# Minibinder substitutions against an Agarivorans isomerase

The target is 5-carboxymethyl-2-hydroxymuconate isomerase from Agarivorans.

Target sequence: MPHCIVEYSKDLPTTFDIEQVLLSLFEVLKDSAEFEEASIKLRAIAYPDLLSGLDEHSFVHVRLHILSGRSTAQKRALTEAMVEHLSPQLNMVKSLSAEVVDIQRESYSKRVI

Starting minibinder sequence: MEEERERRFREIKRGFLEALRELWREAEENGEDYSDLAFVEHIAFARILRRAFPGDEEYRERFRREFVEIRETMVRLYEEFLASR

Computed backbone of the complex, before any changes:
């Protein structure tokens, strides 16, 4: 059950399109063939209050929450694919990063109607 | 005409199978996890397909089905190979 959360700096240029970012991530997750398409859930949040160790603070960070059990190599392949697919459309963003966070299977519950 | 697009898809698919055959040898020789290597390669080919068929959901859907089938078959054969030696 993937939950894909995009966190980003507010006040990015108008060329930044969060809906296109979410669609692009949806494509990567679908093409991996690891998840039921109907189970993929994406959402985003902009952060208005920022502090960076550098002068530039623009960022996009992707957090993919998926059930545990995949190897580090498999998780790395997913994060690399997300960064690679997003990079061409995010040239106005200084920092683009992605990570996988394992959801502990024993503590995960859901209901679908 | 879909003839050129179908040829391109088949060439990419052939390349995937060849890459999986090469990874079989690497896994055997280096003691690496073939399932991991095959998964990484599948993700790499997903990028190739997205670039080759931008906006074409029909070929993208074929990729999801056909390349998974190939990958899972090769992984199963590799596991049977290990069990048999």
């Amino acid at each position: 059950m993937p939950h894909c959360i995009v966190e980003y700096s507010k006040d990015l240029p108008t060329t930044f399109d969060i809906e296109q970012v979410l669609l692009s991530l949806f494509e990567v997750l679908k093409d991996s063939a690891e998840f039921e398409e109907a189970s993929i859930k994406l959402r985003a949040i902009a952060y208005p209050d920022l502090l960076s160790g550098l002068d530039e603070h623009s960022f996009v960070h992707v957090r993919l929450h998926i059930l545990s059990g995949r190897s580090t190599a498999q998780k790395r392949a997913l994060t690399e694919a997300m960064v690679e697919h997003l990079s061409p459309q995010l040239n106005m963003v200084k920092s683009l990063s992605a990570e996988v966070v394992d959801i502990q299977r024993e503590s995960y519950s859901k209901r679908v109607i | 005409m879909e003839e050129e697009r179908e040829r391109r898809f088949r060439e990419i698919k052939r390349g995937f199978l060849e890459a999986l055959r090469e990874l079989w040898r690497e896994a055997e020789e280096n003691g690496e996890d073939y399932s991991d290597l095959a998964f990484v390669e599948h993700i790499a080919f997903a990028r190739i397909l997205r670039r080759a068929f931008p906006g074409d959901e029909e070929y993208r859907e074929r990729f999801r089905r056909e390349f998974v089938e190939i990958r899972e078959t090769m992984v199963r054969l590799y596991e049977e190979f290990l069990a048999s030696r």

Every structure and outcome here is a computed prediction, and none has been confirmed by experiment.

## The binder's second and third helices

Round 1. Is changing binder aspartate 36 to histidine, along with arginine 60 to threonine, a gain in affinity?

Prediction: No, modelled affinity falls sharply. In the starting design, Asp36 on helix 2 hydrogen-bonds to target Ser71 and Gln74 and rests against target Ala73. Arg60 on helix 3 forms salt bridges with target Glu27 and Asp31. Histidine replaces a compact carboxylate with a ring, and threonine has neither arginine's charge nor its reach. The variant cannot be placed reliably on the target, and either substitution could be responsible. The starting design remains the current lead.

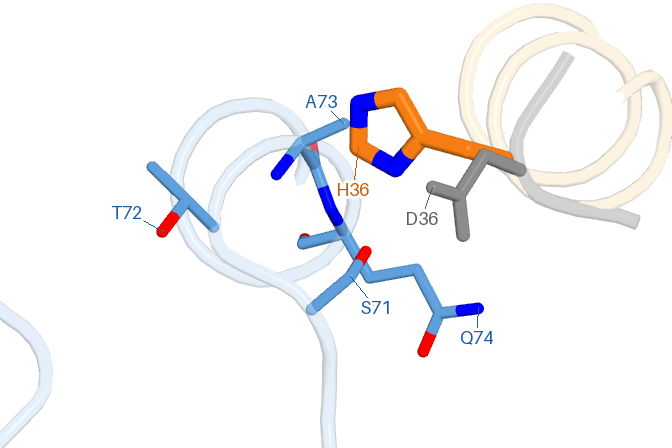
Binder aspartate 36 to histidine, overlaid on the earlier pose, with the old side chain gray, the new one orange and target Ser71, Thr72, Ala73 and Gln74 blue. Each close-up shows one of several predicted models, with close polar atoms joined by dashes; a bond that most other predictions lack is treated as absent in the text.

Round 2. Is binder threonine 73 to glutamate favourable or unfavourable for binding?

Prediction: Strongly unfavourable, with no dependable bound arrangement computed. Thr73 lies on helix 3 and has no consistent contact with the target, so the contacts do not explain the loss.

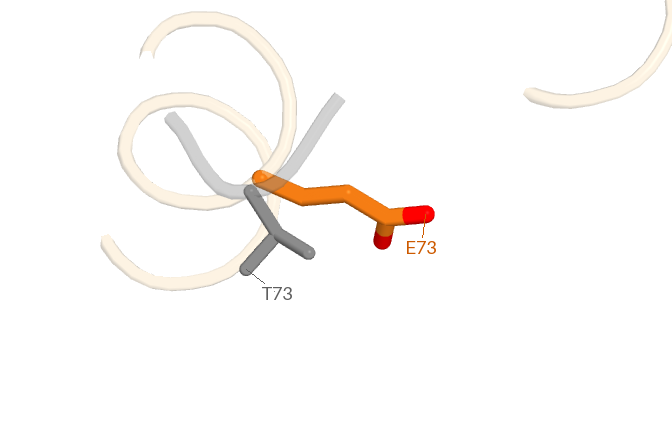
Binder threonine 73 to glutamate, overlaid on the earlier pose, with no target residue near enough to draw.

Round 3. Does binder isoleucine 43 to methionine improve complementarity with the target?

Prediction: Yes, computed binding improves. Both side chains reach from helix 2 to lie against target Ser32, so no new partner accounts for the gain. Methionine is unbranched and more flexible, which may let it settle more comfortably against the target helix. Met43 is carried forward in the current lead.

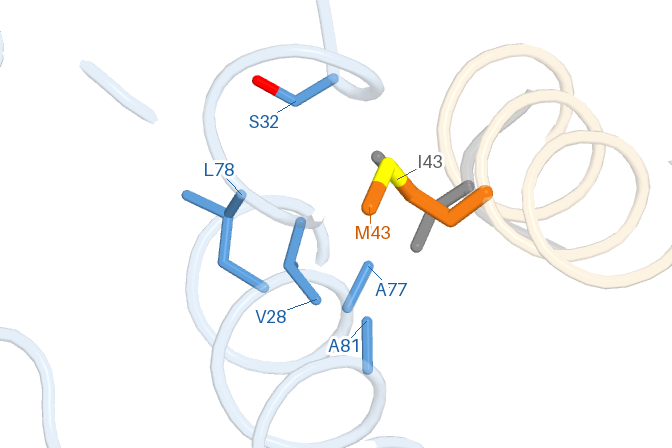
Binder isoleucine 43 to methionine, with target Val28, Ser32, Ala77, Leu78 and Ala81.

Round 4. Would binder arginine 47 to alanine count as an affinity-maturing change?

Prediction: No, it severely erodes expected affinity. Arg47 on helix 2 lies against target Glu84 and forms a salt bridge with it. Alanine offers only a methyl group, and the variant has no trustworthy placement on the target. The likely cause is the loss of both charge pairing and packing.

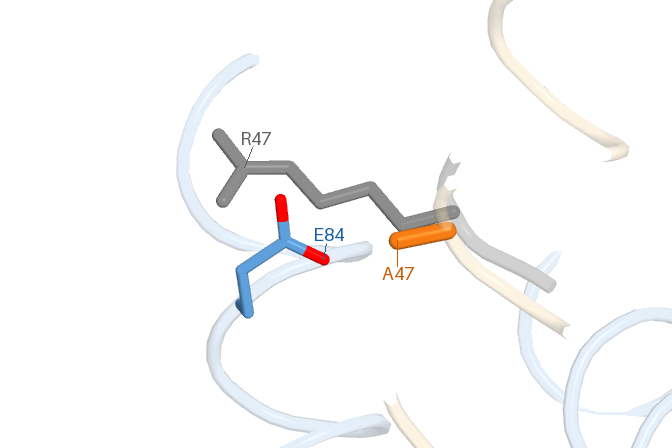
Binder arginine 47 to alanine, overlaid on the earlier pose beside target Glu84.

## The target loop at Ala33 and Glu34

Round 5. What does binder arginine 71 to tyrosine do to binding?

Prediction: It greatly weakens modelled binding. Arg71 on helix 3 forms a salt bridge with target Glu34, which the uncharged tyrosine only grazes. Binder His42 also loses its hydrogen bond to the backbone of target Asp31. A close approach of like charges, binder Glu61 and target Glu37, disappears, but any relief seems too small to compensate.

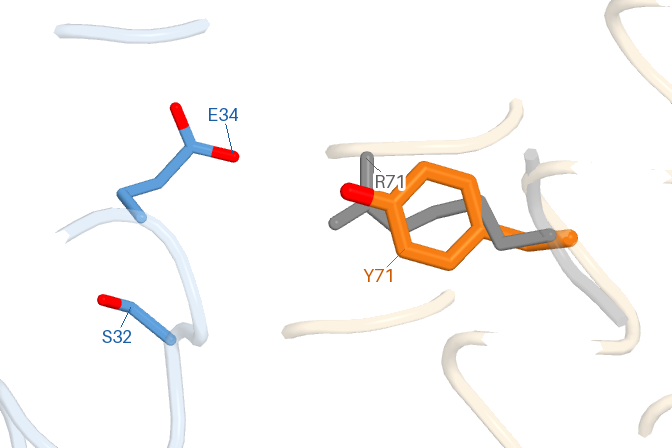
Binder arginine 71 to tyrosine, with target Ser32 and Glu34.

Round 6. How do binder valine 68 to glycine and arginine 71 to tyrosine together affect the interaction?

Prediction: They loosen the computed interaction considerably. Val68 on helix 3 sits against target Ala33, and glycine gives up that contact. Tyr71 now hydrogen-bonds to target Glu34, as does binder Arg50 to target His85. A neutral hydrogen bond appears to be a poor exchange for the Arg71 salt bridge. Since tyrosine alone is already very costly, the glycine's share is unclear.

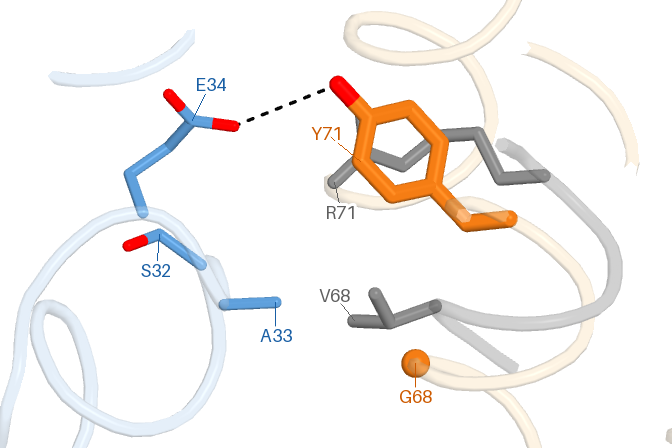
Binder arginine 71 to tyrosine and valine 68 to glycine, with target Ser32, Ala33 and Glu34.

Round 7. Do binder glycine 15 to alanine and arginine 71 to tyrosine make a gain-of-affinity pair?

Prediction: No, expected affinity drops steeply. Gly15 on helix 1 has no lasting contact with the target. Alanine generally suits a helix better than glycine, but it does not rescue a design lacking the Arg71 salt bridge to target Glu34. The variant's position is too uncertain to assign new contacts.

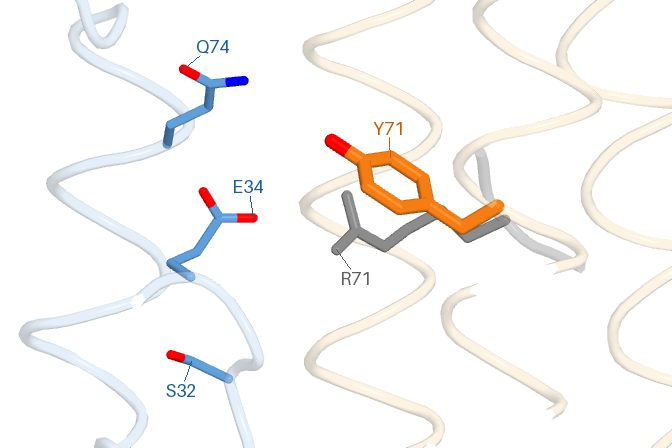
Binder arginine 71 to tyrosine, with target Ser32, Glu34 and Gln74.

## Around target Ser71 and Ala33

Round 8. Is binder aspartate 36 to glutamate favourable or unfavourable?

Prediction: Unfavourable for modelled binding. Glu36 keeps the hydrogen bond to target Ser71 and the contact with target Ala73, but loses the hydrogen bond to target Gln74. Nearby packing shifts: binder Val40 meets target Ala73, and binder Met43 replaces binder Phe39 against target Ala77. The charge is unchanged, so the extra methylene probably makes the side chain too long for this polar site.

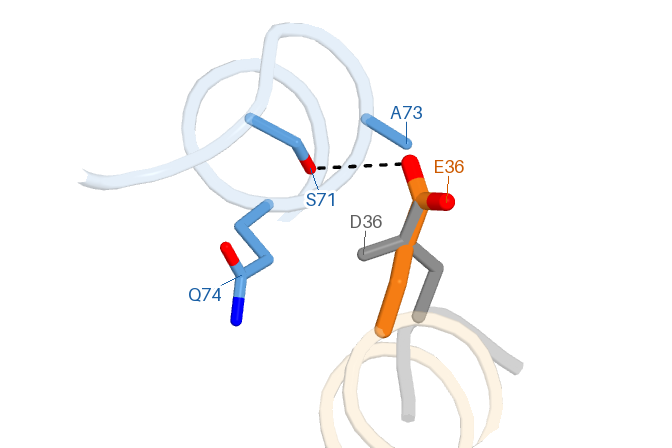
Binder aspartate 36 to glutamate, with target Ser71, Ala73 and Gln74.

Round 9. Do binder valine 68 to glycine and glutamate 72 to lysine improve complementarity at the interface?

Prediction: Yes, computed binding improves. Gly68 only brushes target Ala33, where valine made firm contact. One turn along helix 3, Lys72 donates a hydrogen bond to that alanine's backbone, whereas Glu72 had no regular partner. Binder Arg71 gains a hydrogen bond to the backbone of target Ser32, and binder Ser35 to target Gln74. Binder Arg60 loses its salt bridge to target Asp31, while binder Glu61 is no longer close to target Glu37.

Glycine may make room for lysine to approach the loop, but neither substitution is tested alone, so the gain belongs to the pair. Gly68 and Lys72 join Met43 in the current lead.

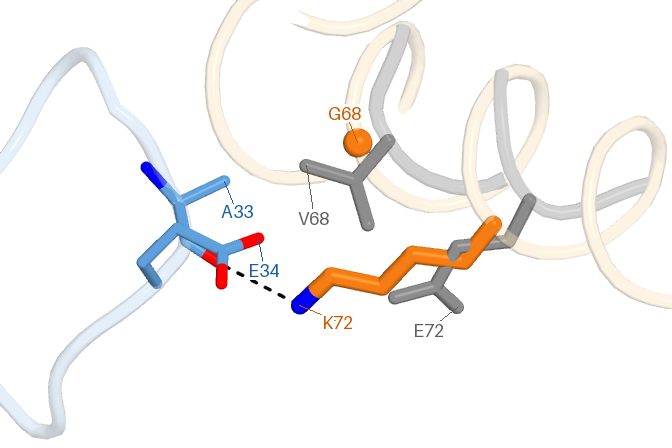
Binder glutamate 72 to lysine and valine 68 to glycine, with target Ala33 and Glu34.

Round 10. Would binder aspartate 36 to glutamate with arginine 71 to tyrosine mature affinity?

Prediction: No, the pair erodes modelled affinity heavily. Glu36 still hydrogen-bonds to target Ser71 but merely rests against target Gln74, which also loses its hydrogen bond with binder Ser35. Tyr71 hydrogen-bonds to target Glu34, replacing arginine's salt bridge there and its bond to the target Ser32 backbone. Each substitution is unfavourable alone in the earlier lead, so both probably contribute.

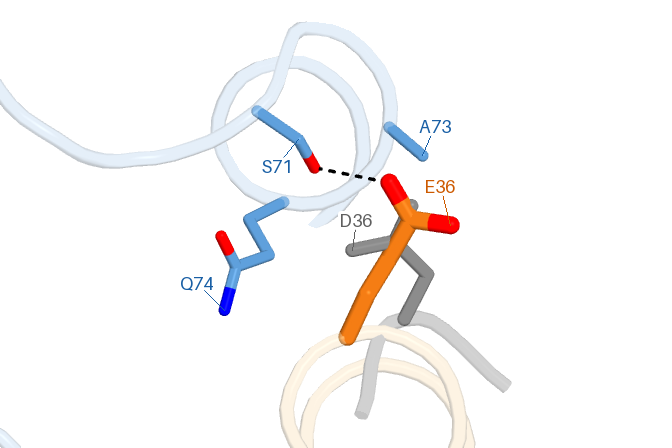
Binder aspartate 36 to glutamate, beside target Ser71, Ala73 and Gln74.

## Outlying binder positions and the patches at target Gln74 and Asp31

Round 11. What does binder leucine 82 to arginine do to binding?

Prediction: Nothing notable; expected binding holds steady. Near the end of helix 3, neither side chain engages the target consistently. A hydrogen bond appears between binder Arg50 and target His85 without evident benefit, and the substitution is not kept.

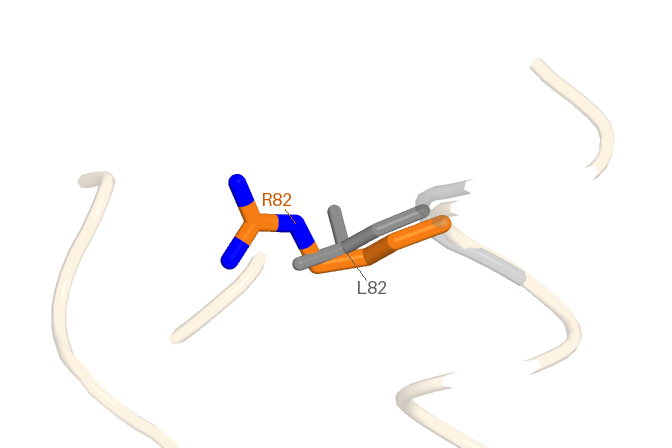
Binder leucine 82 to arginine, with no target residue near enough to draw.

Round 12. What do binder aspartate 36 to glutamate and arginine 60 to lysine do to the interaction?

Prediction: They loosen the modelled interaction. Lys60 preserves arginine's charge and its salt bridge to target Glu27. However, binder positions 35 and 36 again lose their hydrogen bonds to target Gln74, and binder Glu57 loses its salt bridge to target Lys30. Round 8 suggests that Glu36 could account for the decline, leaving the lysine's own effect unresolved.

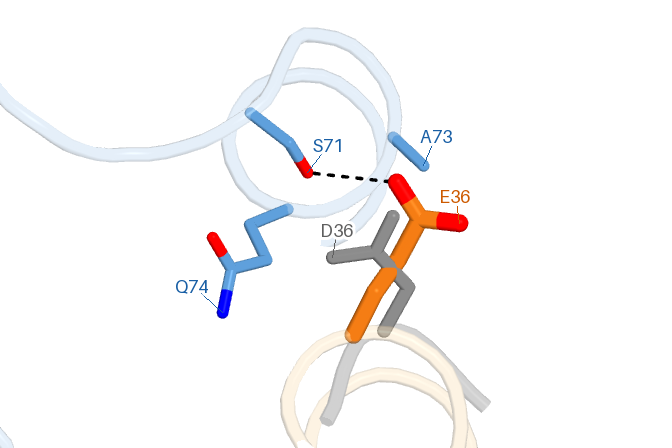
Binder aspartate 36 to glutamate, near target Ser71, Ala73 and Gln74.

Round 13. Do binder arginine 8 to lysine and threonine 73 to glutamate bring a gain in affinity?

Prediction: No, computed affinity is about the same, and the current lead stays. Neither position, on helices 1 and 3 respectively, keeps contact with the target before or after. Glu73 is tolerated here despite its large cost in round 2. The altered lead, the accompanying Lys8 or variability in the prediction could explain the difference.

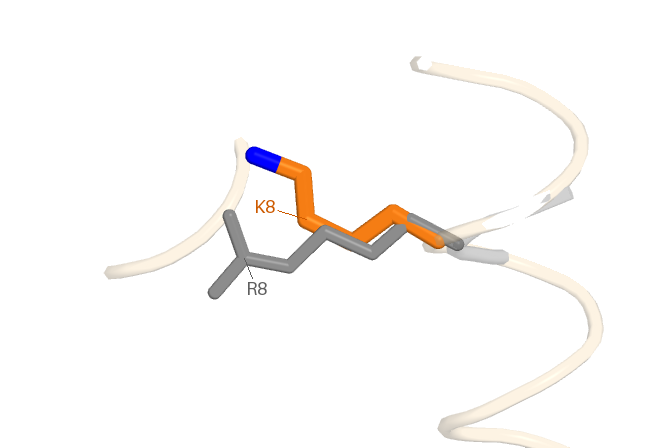
Binder arginine 8 to lysine, with no target residue near enough to draw.

Round 14. Is binder aspartate 36 to glutamate, combined with alanine 46 to methionine, favourable or unfavourable?

Prediction: Unfavourable for expected binding. Met46 on helix 2 lies against target Asp31, as alanine does, but binder Arg50 loses its salt bridge to that aspartate, perhaps through crowding. Target Lys30 switches its salt bridge from binder Glu57 to binder Glu61. With Glu36, the hydrogen bonds from binder positions 35 and 36 to target Gln74 are again missing, so the loss cannot be pinned on methionine.

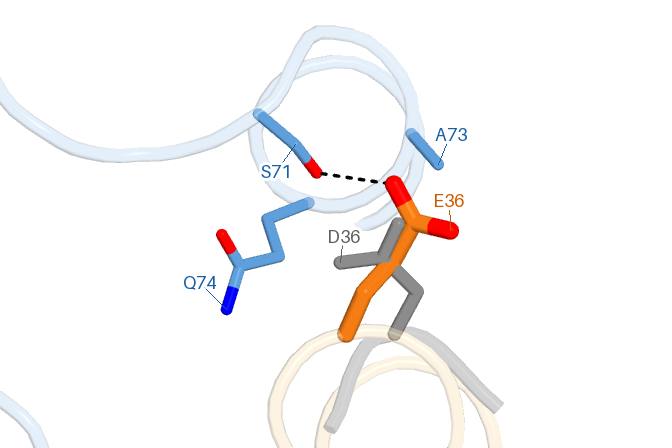
Binder aspartate 36 to glutamate, alongside target Ser71, Ala73 and Gln74.

## The surface around target Ser32

Round 15. Does binder phenylalanine 39 to glutamine improve complementarity?

Prediction: No, modelled binding becomes far worse. From helix 2, Phe39 nestles against target Ser32 and Glu34 as well as target Gln74, Ala77 and Leu78, spanning separate stretches of the chain. The smaller, polar glutamine probably cannot replace that broad nonpolar surface, and no convincing complex emerges.

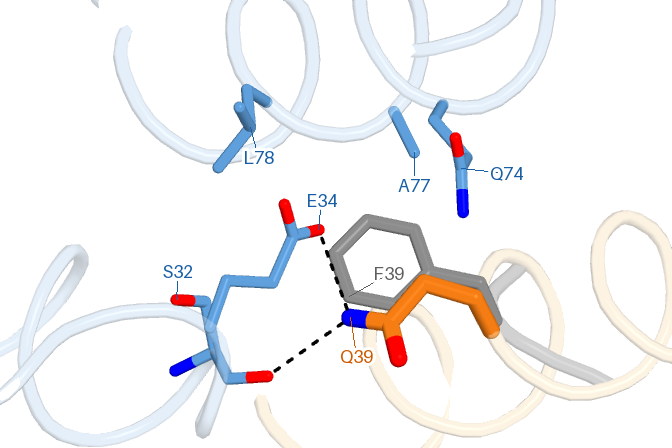
Binder phenylalanine 39 to glutamine, with target Ser32, Glu34, Gln74, Ala77 and Leu78.

Round 16. Would binder histidine 42 to alanine with arginine 71 to valine be an affinity-maturing change?

Prediction: No, it greatly erodes computed affinity, leaving the bound arrangement uncertain. His42 on helix 2 hydrogen-bonds to the backbone of target Asp31 and touches target Ser32, while Arg71 engages the target Ser32 backbone and target Glu34. Alanine and valine side chains can supply neither hydrogen bonds nor charge. That plausibly explains the loss, although the contribution of His42 is not isolated.

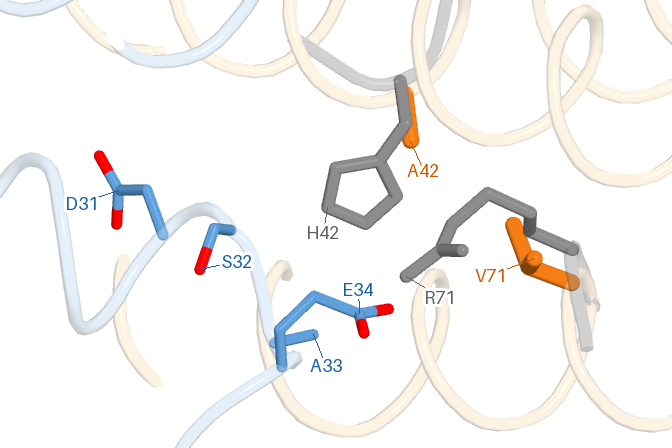
Binder histidine 42 to alanine and arginine 71 to valine, with target Asp31, Ser32, Ala33 and Glu34.

## The whole interface

The best design overall comes from round 9 and is predicted to bind far better than the start. It carries isoleucine 43 to methionine, valine 68 to glycine and glutamate 72 to lysine.

Final sequence: MEEERERRFREIKRGFLEALRELWREAEENGEDYSDLAFVEHMAFARILRRAFPGDEEYRERFRREFGEIRKTMVRLYEEFLASR

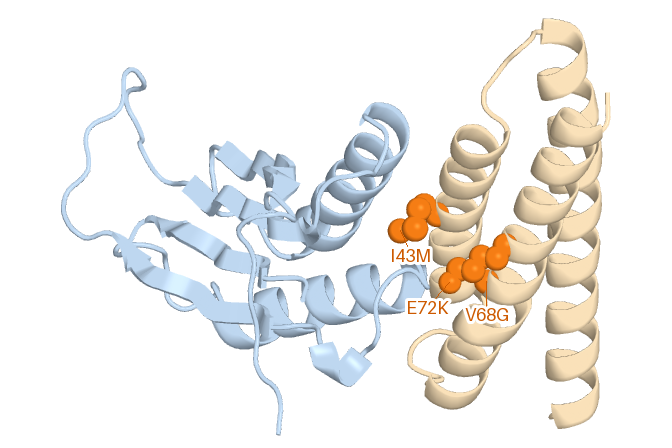
The final complex, with the target pale blue, the binder pale orange and the side chains that differ from the start as orange spheres.

The predictions favour a binder that combines nonpolar packing with well-placed polar groups. On binder helix 2, that means an aromatic ring at 39 against target Ala77 and Leu78, a flexible methionine at 43, and a short carboxylate at 36 that hydrogen-bonds to target Ser71 and Gln74. A hydrogen-bond donor at binder position 42 also looks useful, on less direct evidence.

The target's acidic residues call for positive partners, most clearly binder Arg47 for target Glu84 and binder Arg71 for target Glu34. Either arginine or lysine at binder position 60 reaches target Glu27, and binder Gly68 and Lys72 are favoured together beside target Ala33.

The predictions argue against lengthening binder Asp36 to glutamate, replacing Phe39 with glutamine, or removing the charge from Arg47 or Arg71. The substitutions tried at positions that stay clear of the target bring no predicted gain.